Tuning a nanobody against a DUF1367 family protein

Our target is a DUF1367 family protein. The site is a mostly helical surface where aromatic rings lie among charged side chains.

Here is the target: MAKYQMMKLPGGVLAPLNDDEAERLKSFQNHEQYEIEIKRQRNPAFHRKVFAFFNFCFECWSTDKTEWQYFDERTQFEKFRKDLTIMAGFFNKIYNIRGELRLEAKSLKYSEMEQDEFEACYNALINAAIKHIFNNTRDENTINQLYSFF

And here is the starting nanobody: QVQLQESGGGLVQAGGSLRLSCAASGGTSSIKMMGWFRQAPGKEREFVAASGWRLGRTYYADSVRGRFTISRDNAKNTVYLEMNSLKPEDTAVYYCAALVYFYDSLDDPEYYDFWGQGTQVTVSS

This is the structural model for those sequences.
């Protein structure tokens, strides 16, 4: 199935990304109805960058005062990553049958984010890491290191 | 740099057993998990099993759960895949792979940075 690169414009308009894509659209009839499947352009590097950041923060974090120290390392990482994601503001609210609130980390699709969406996301993650992992550090070397993943 | 070498493949009758080995060398201190993948002709590489490298849980694809067992010998830097109750559908090249970063899943071959050359397993009916 052929794919066409499109840009979403204001007013619900989809336009070809460039003149080459516009030329390819000439095979379609004007004023005809079409069923369209829209997929975000994937950026696999975004996913890898975020997880490199998570692994770095995890290695800098101490587990010796939590029950997590008794879990295997992968389980510790998963708990750590999800907590940091929640602390960055990316969570769902879950209420049990007793009405008690529990926060659940969102499952973010980093590789499907647009650039501005990705930047907002990693700024929130970095700010959470500065506050909760690095004790509100102002050390420029540490802060630059955190941004260097992105 | 991490180097991985599989061994133990071969031809076996359906219902039989086989044990694969994967010896790791080089910068093995960076390894977080070891995994086994397999690829049949004309198909994509699929996850089989994984284990934490130093200490950790084991994970299995649904198609092999209860038949295959992953284990490790850290003194030898070696991971094993014990395959029991083998079926013709298990015929594939089996690859050992090393994961040096944790991700949100462990069954995607794209996450594994180091790979062995593979060992053929053939299960005859």
């Amino acid at each position: 199935m052929a794919k066409y690169q499109m840009m979403k414009l204001p007013g619900g308009v989809l336009a070809p990304l460039n003149d080459d894509e516009a030329e390819r659209l000439k095979s379609f009839q004007n004023h005809e109805q079409y069923e369209i499947e829209i997929k975000r352009q994937r950026n696999p590097a975004f996913h890898r960058k975020v997880f490199a950041f998570f692994n770095f923060c995890f290695e800098c974090w101490s587990t010796d005062k939590t029950e997590w120290q008794y879990f295997d390392e992968r389980t510790q990482f998963e708990k750590f990553r999800k907590d940091l994601t929640i602390m960055a503001g990316f969570f769902n609210k879950i209420y049990n049958i007793r009405g008690e609130l529990r926060l659940e980390a969102k499952s973010l699709k980093y590789s499907e984010m647009e650039q501005d969406e990705f930047e907002a996301c990693y700024n929130a993650l970095i700010n959470a890491a500065i506050k909760h992992i690095f004790n509100n550090t102002r050390d420029e070397n540490t802060i630059n290191q955190l941004y260097s993943f992105f | 740099q991490v180097q991985l070498q599989e061994s133990g493949g071969g031809l076996v009758q359906a219902g039989g057993s086989l044990r694969l080995s994967c010896a790791a060398s080089g910068g093995t201190s960076s390894i977080k998990m070891m995994g086994w993948f397999r690829q049949a002709p004309g198909k994509e590489r699929e996850f089989v099993a994984a284990s934490g490298w130093r200490l950790g849980r084991t994970y299995y694809a649904d198609s092999v759960r209860g038949r295959f067992t992953i284990s490790r010998d850290n003194a030898k830097n070696t991971v094993y895949l014990e395959m029991n109750s083998l079926k013709p559908e298990d015929t594939a090249v089996y690859y050992c792979a090393a994961l040096v970063y944790f991700y949100d899943s462990l069954d995607d071959p794209e996450y594994y940075d180091f790979w062995g050359q593979g060992t053929q397993v053939t299960v005859s009916s």

Numbering runs sequentially along each chain, not by an antibody scheme. Every structure and binding outcome here is computed rather than measured. Each round makes swaps in the template, our best binder so far.

We begin with Leu106Phe, Glu110Asp and Tyr111Ser, all in the binder's CDR3 loop. The leucine rests on target Arg74, the glutamate grazes Pro44 and Arg48, and the tyrosine hydrogen-bonds to His47. Predicted binding is far looser. Phe106 still reaches Arg74, but neither shorter side chain holds a contact, so losing His47 may be the main cost.

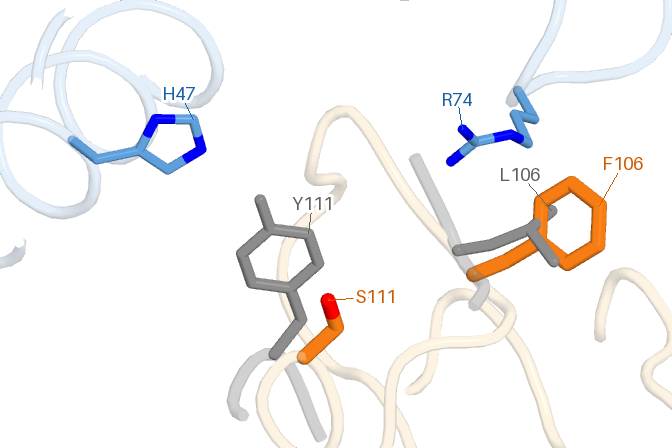
Tyr111Ser and Leu106Phe beside His47 and Arg74, with old side chains gray, new ones orange and target residues blue. Here and below, any dashes link polar atoms that lie close in one sampled model; only those that persist from model to model count as bonds in the text.

Round two pairs Phe102Ile with Tyr111Thr, again replacing His47's partner. Phe102, also in CDR3, nestles against target Glu73, Arg74 and Phe77, with a backbone hydrogen bond to Asn55. This variant is expected to bind far less tightly than the template. It finds no reliable placement, perhaps because two contacting rings go at once.

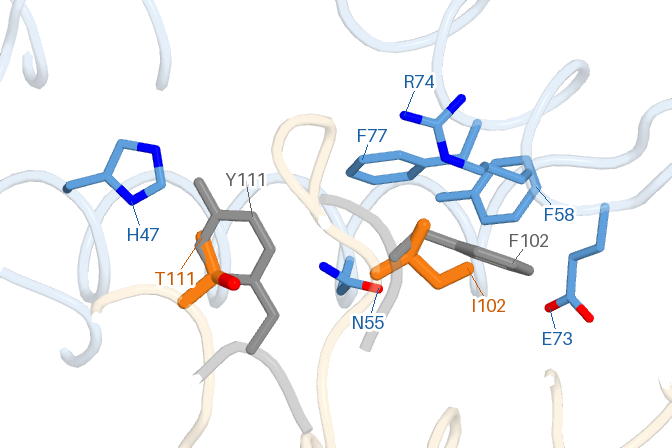
Phe102Ile and Tyr111Thr with target His47, Asn55 and Phe77.

Next come Met33Ala in CDR1, Phe102Tyr and Tyr103Gly. Met33, like Phe102, touches target Arg74, while Tyr103 lies across His47, Arg48 and Phe51. When modeled, the complex is greatly destabilized. Its geometry is uncertain, though glycine plausibly both removes packing and loosens the loop.

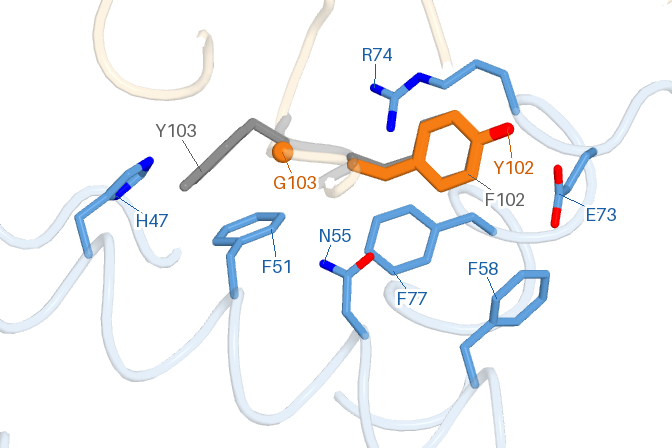
Phe102Tyr and Tyr103Gly with target His47, Phe51 and Arg74.

Round four combines Phe102Tyr, Asp104Thr and Tyr111Arg. Asp104 sits against target Phe51 and, like Tyr111, hydrogen-bonds to His47. We get far looser predicted binding. No trustworthy arrangement emerges, and replacing both hydrogen-bond partners of His47 is one possible cause.

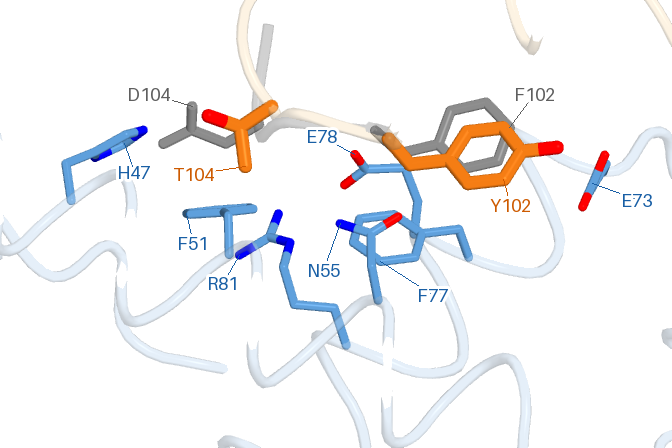
Phe102Tyr and Asp104Thr laid onto the template's pose, near target His47, Phe51 and Glu73.

Now take Lys32Tyr in CDR1 with Ser105Lys in CDR3. Lys32 forms salt bridges with target Glu59 and Glu73, and Ser105 brushes Arg74. The variant's computed binding falls far below the template's. The model cannot place it confidently. Charge may matter, since a positive group leaves two acids and another arrives near an arginine.

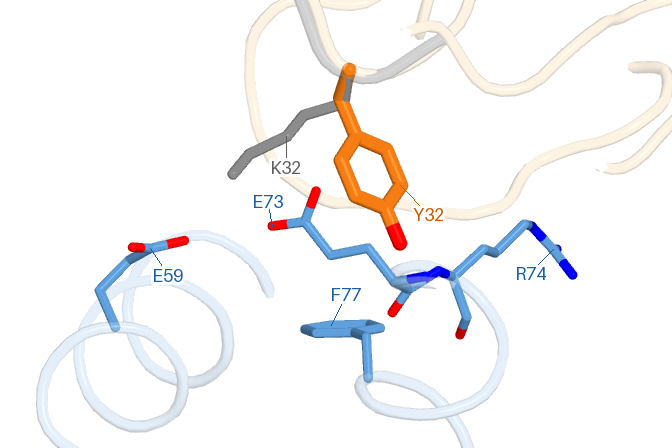
Lys32Tyr laid onto the template's pose, near target Glu59 and Glu73.

Round six brings Tyr59Leu in CDR2 and Tyr103Phe. The first tyrosine leans on target Arg74, the second on His47, Arg48 and Phe51. The modeled complex is strongly destabilized. Leu59 makes no lasting contact, Phe103 loses Arg48, and binder Lys32 loses Glu59. These losses apparently outweigh new contacts with target Arg42 and Pro44.

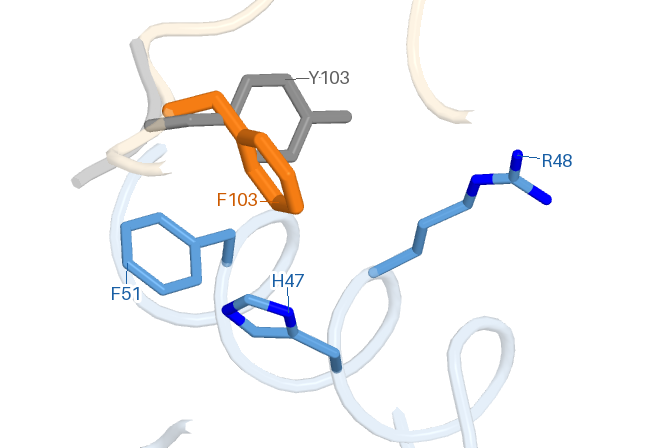
Tyr103Phe with target His47, Arg48 and Phe51.

Then Phe102Arg and Asp104Tyr replace the ring against target Phe77 and the acid bonded to His47. This binder is predicted to hold far more loosely. It has no dependable pose, but arginine might repel target Arg74, and tyrosine might crowd the aspartate's space.

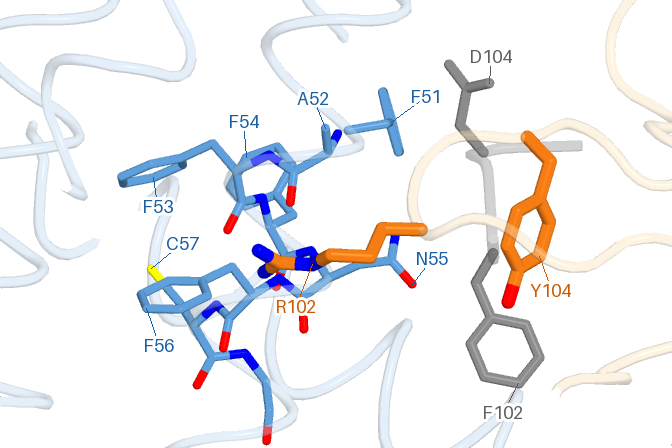
Asp104Tyr and Phe102Arg laid onto the template's pose, near target Phe51, Asn55 and Phe58.

Round eight makes Tyr101Trp, Phe102Tyr and Leu106Arg in CDR3. Tyr101 touches target Asn55, and the other two share Arg74. The variant is expected to bind less tightly than the template. Trp101 keeps Asn55 and Tyr102 adds a hydrogen bond to target Glu73, but Arg106 sits near Arg74, a likely repulsion. The binder also loses Lys32's bridge to Glu73 and Tyr111's bond to His47.

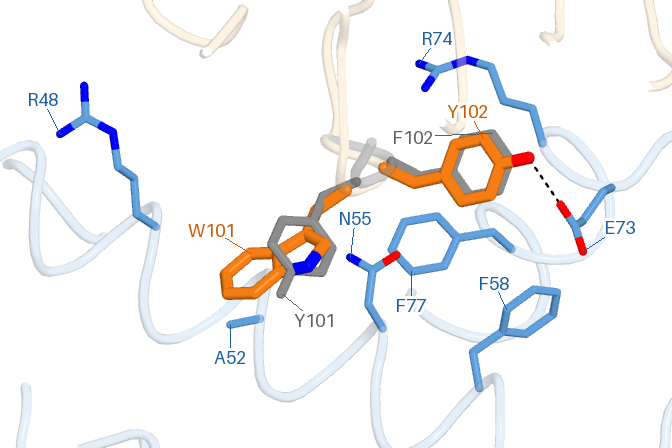
Phe102Tyr and Tyr101Trp with target Asn55, Glu73 and Arg74.

Round nine makes Tyr101Asn and Phe102Tyr, at the two positions meeting target Asn55. When modeled, the complex is stabilized, and both swaps enter the template. Asn101 still touches Asn55, suggesting a ring is unnecessary there. Tyr102 hydrogen-bonds to target Glu73, which loses its bridge to binder Lys32. Since the previous round also had Tyr102, its setback probably came from Trp101 or Arg106.

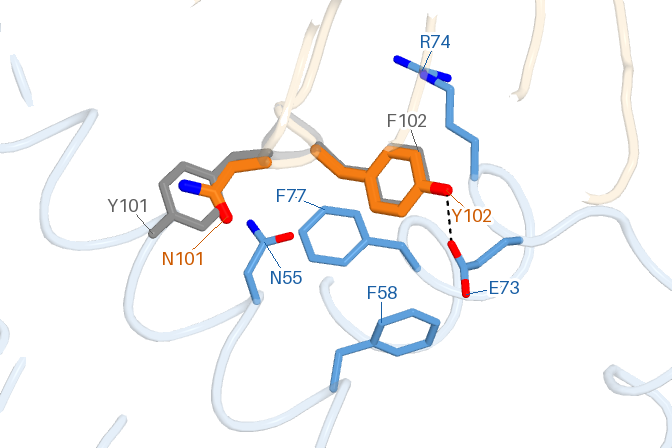
Phe102Tyr and Tyr101Asn with target Asn55, Glu73 and Phe77.

On this template come Met33Glu, Arg57Leu and Tyr103Ile. Met33 touches target Arg74, Arg57 in CDR2 contacts Asp72 and hydrogen-bonds to Thr75, and Tyr103 covers Arg48 and Phe51. Predicted binding is looser. Glu33 gains a salt bridge to Arg74, and others form elsewhere, but Leu57 loses Thr75 and Ile103 loses Arg48 while picking up His47 and Arg74. The losses may count for more.

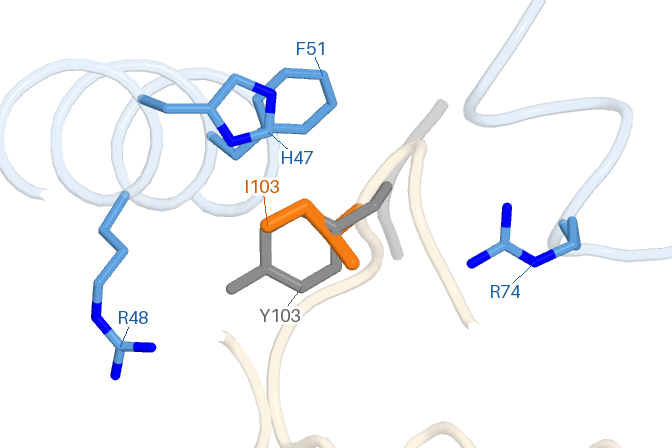
Tyr103Ile with target His47, Arg48, Phe51 and Arg74.

Round eleven is Tyr102Phe, Asp104Phe and Tyr111Phe. The first old side chain hydrogen-bonds to target Glu73, the others to His47. This variant is computed to bind far less tightly than the template. No convincing pose appears. Phenylalanine side chains cannot make those bonds, and I suspect the His47 pair matters most.

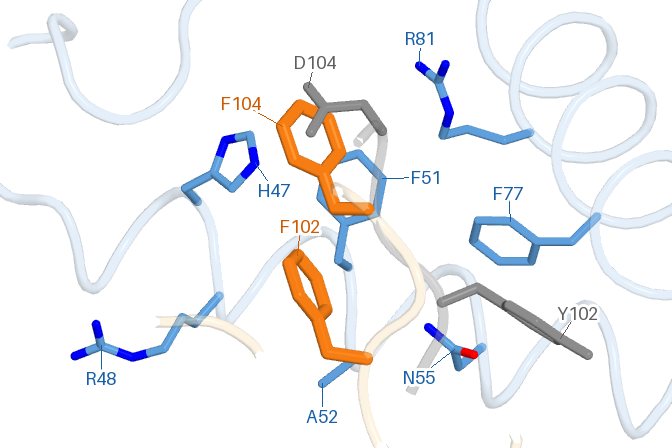
Tyr102Phe and Asp104Phe laid onto the template's pose, near target His47, Phe51 and Phe77.

Consider Tyr102Ile, Tyr103Phe and Glu110Trp. Tyr102 bonds to target Glu73, while Tyr103 presses on Arg48 and Glu110 just reaches it. The modeled complex is heavily destabilized. Yet Phe103 and Trp110 both add contacts, around target His47 and Arg48 respectively. Ile102 keeps its neighbors without the Glu73 bond, and binder Met33 leaves Arg74. The contacts don't explain so large a drop.

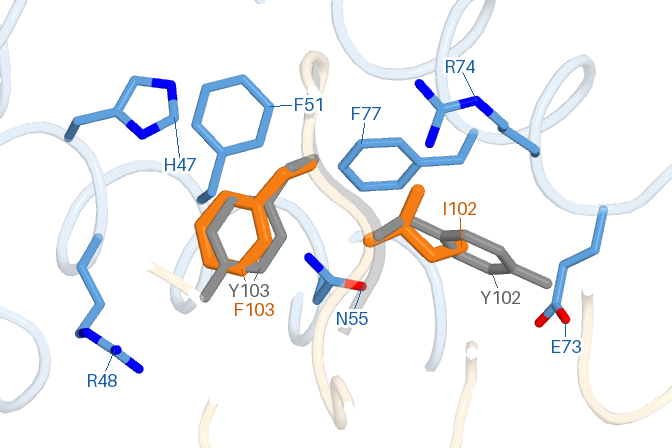
Tyr102Ile and Tyr103Phe with target Phe51, Glu73 and Phe77.

Round thirteen, Tyr103Gly with Tyr111Met, replaces rings lying on target Phe51 and His47. The prediction is much looser binding. Gly103 scarcely reaches the target, and Met111 touches His47 without a hydrogen bond, so lost packing and polarity probably contribute.

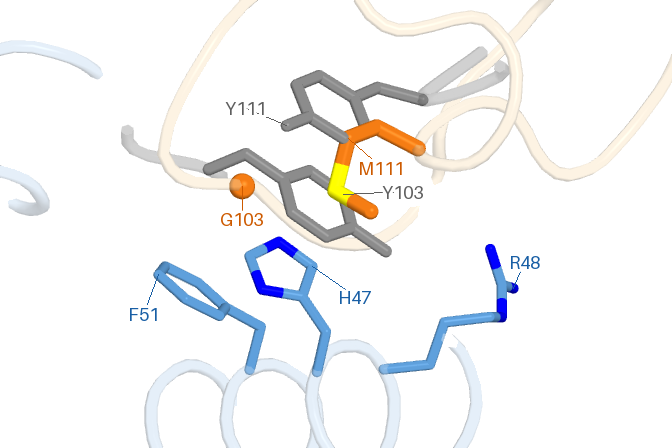
Tyr103Gly and Tyr111Met with target His47, Arg48 and Phe51.

Next are Ser105Pro and Leu106Pro, where the serine skims target Arg74 and the leucine rests against it. We find the variant predicted to bind far less tightly than the template. Its placement is unresolved; consecutive prolines restrict the backbone and may distort CDR3.

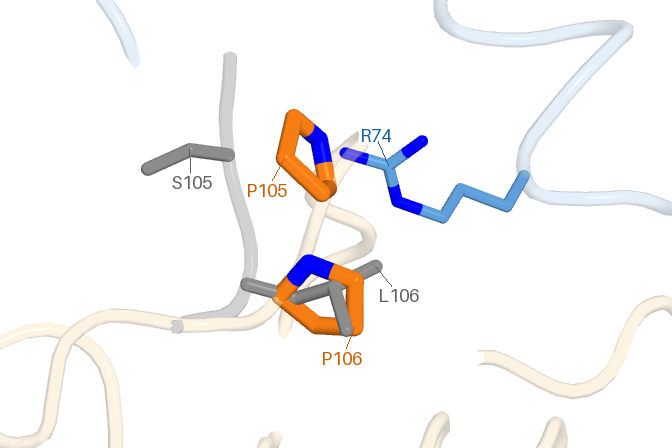
Ser105Pro and Leu106Pro laid onto the template's pose, beside target Arg74.

Round fifteen joins Leu55Arg in CDR2 with Tyr102Phe. The leucine touches target Asp72, and the tyrosine bonds to Glu73. When modeled, the complex is stabilized, so both swaps carry forward. Phe102 keeps its packing, and binder Lys32 regains Glu73 as the tyrosine's bond disappears. Arg55 has no stable contact, although attraction to nearby target acids could help. We cannot credit either swap alone.

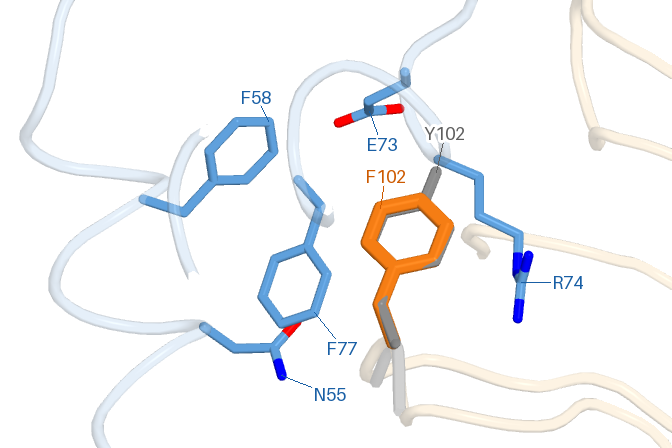
Tyr102Phe with target Asn55, Glu73, Arg74 and Phe77.

Round sixteen makes Met33Glu, Arg57Asp and Asp107Gly. Met33 lies on target Arg74, Arg57 now only grazes Asp72 and Thr75, and Asp107 in CDR3 has no regular partner. Predicted binding is tighter, and all three stay. Glu33 bridges to Arg74, and binder Arg54 bridges to target Glu59 and Glu73, while Lys32 releases Glu73. These pairings may outweigh putting Asp57 beside the like-charged Asp72. Gly107 holds no contact.

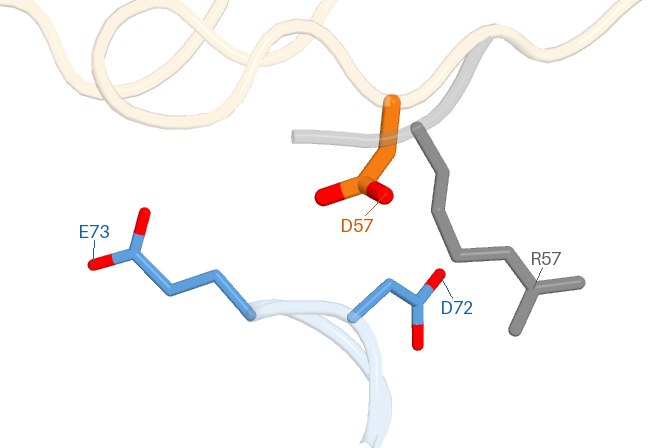
Arg57Asp near target Asp72 and Glu73, with the old binder laid onto the new pose.

That gives our best design, predicted to bind far more tightly than the start. It carries Met33Glu, Leu55Arg, Arg57Asp, Tyr101Asn and Asp107Gly, and in its final model Arg55 hydrogen-bonds to the backbone of target Gln69 and Phe71.

Its sequence is: QVQLQESGGGLVQAGGSLRLSCAASGGTSSIKEMGWFRQAPGKEREFVAASGWRRGDTYYADSVRGRFTISRDNAKNTVYLEMNSLKPEDTAVYYCAALVNFYDSLGDPEYYDFWGQGTQVTVSS

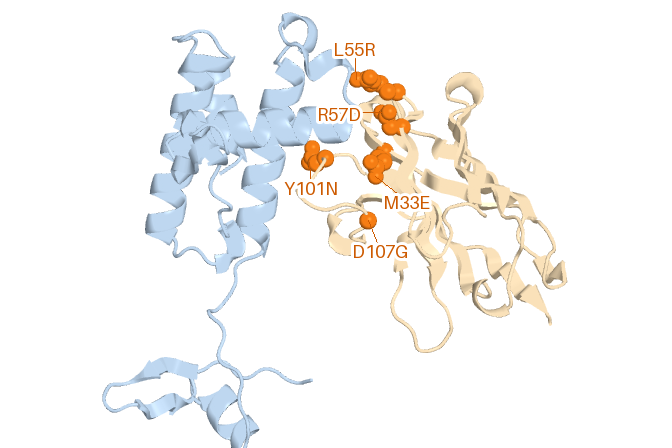
The whole final complex, target pale blue and binder pale orange, with side chains that differ from the start as orange spheres.

So what does this target want? Remembering that swaps always came in groups, the predictions favor a CDR3 with phenylalanine or tyrosine at 102 against target Glu73, Arg74 and Phe77, tyrosine at 103 over Arg48 and Phe51, and Asp104 and Tyr111 meeting His47. Asparagine suffices at 101. Around that core, they favor complementary charges: binder Lys32 and Arg54 toward target Glu59 and Glu73, and binder Glu33 toward Arg74, which binder Tyr59 and Leu106 also cover. They disfavor stripping the rings from 102, 103 or 111, removing His47's polar partners, adding positive charge beside Arg74, and stiffening 105 and 106 with prolines.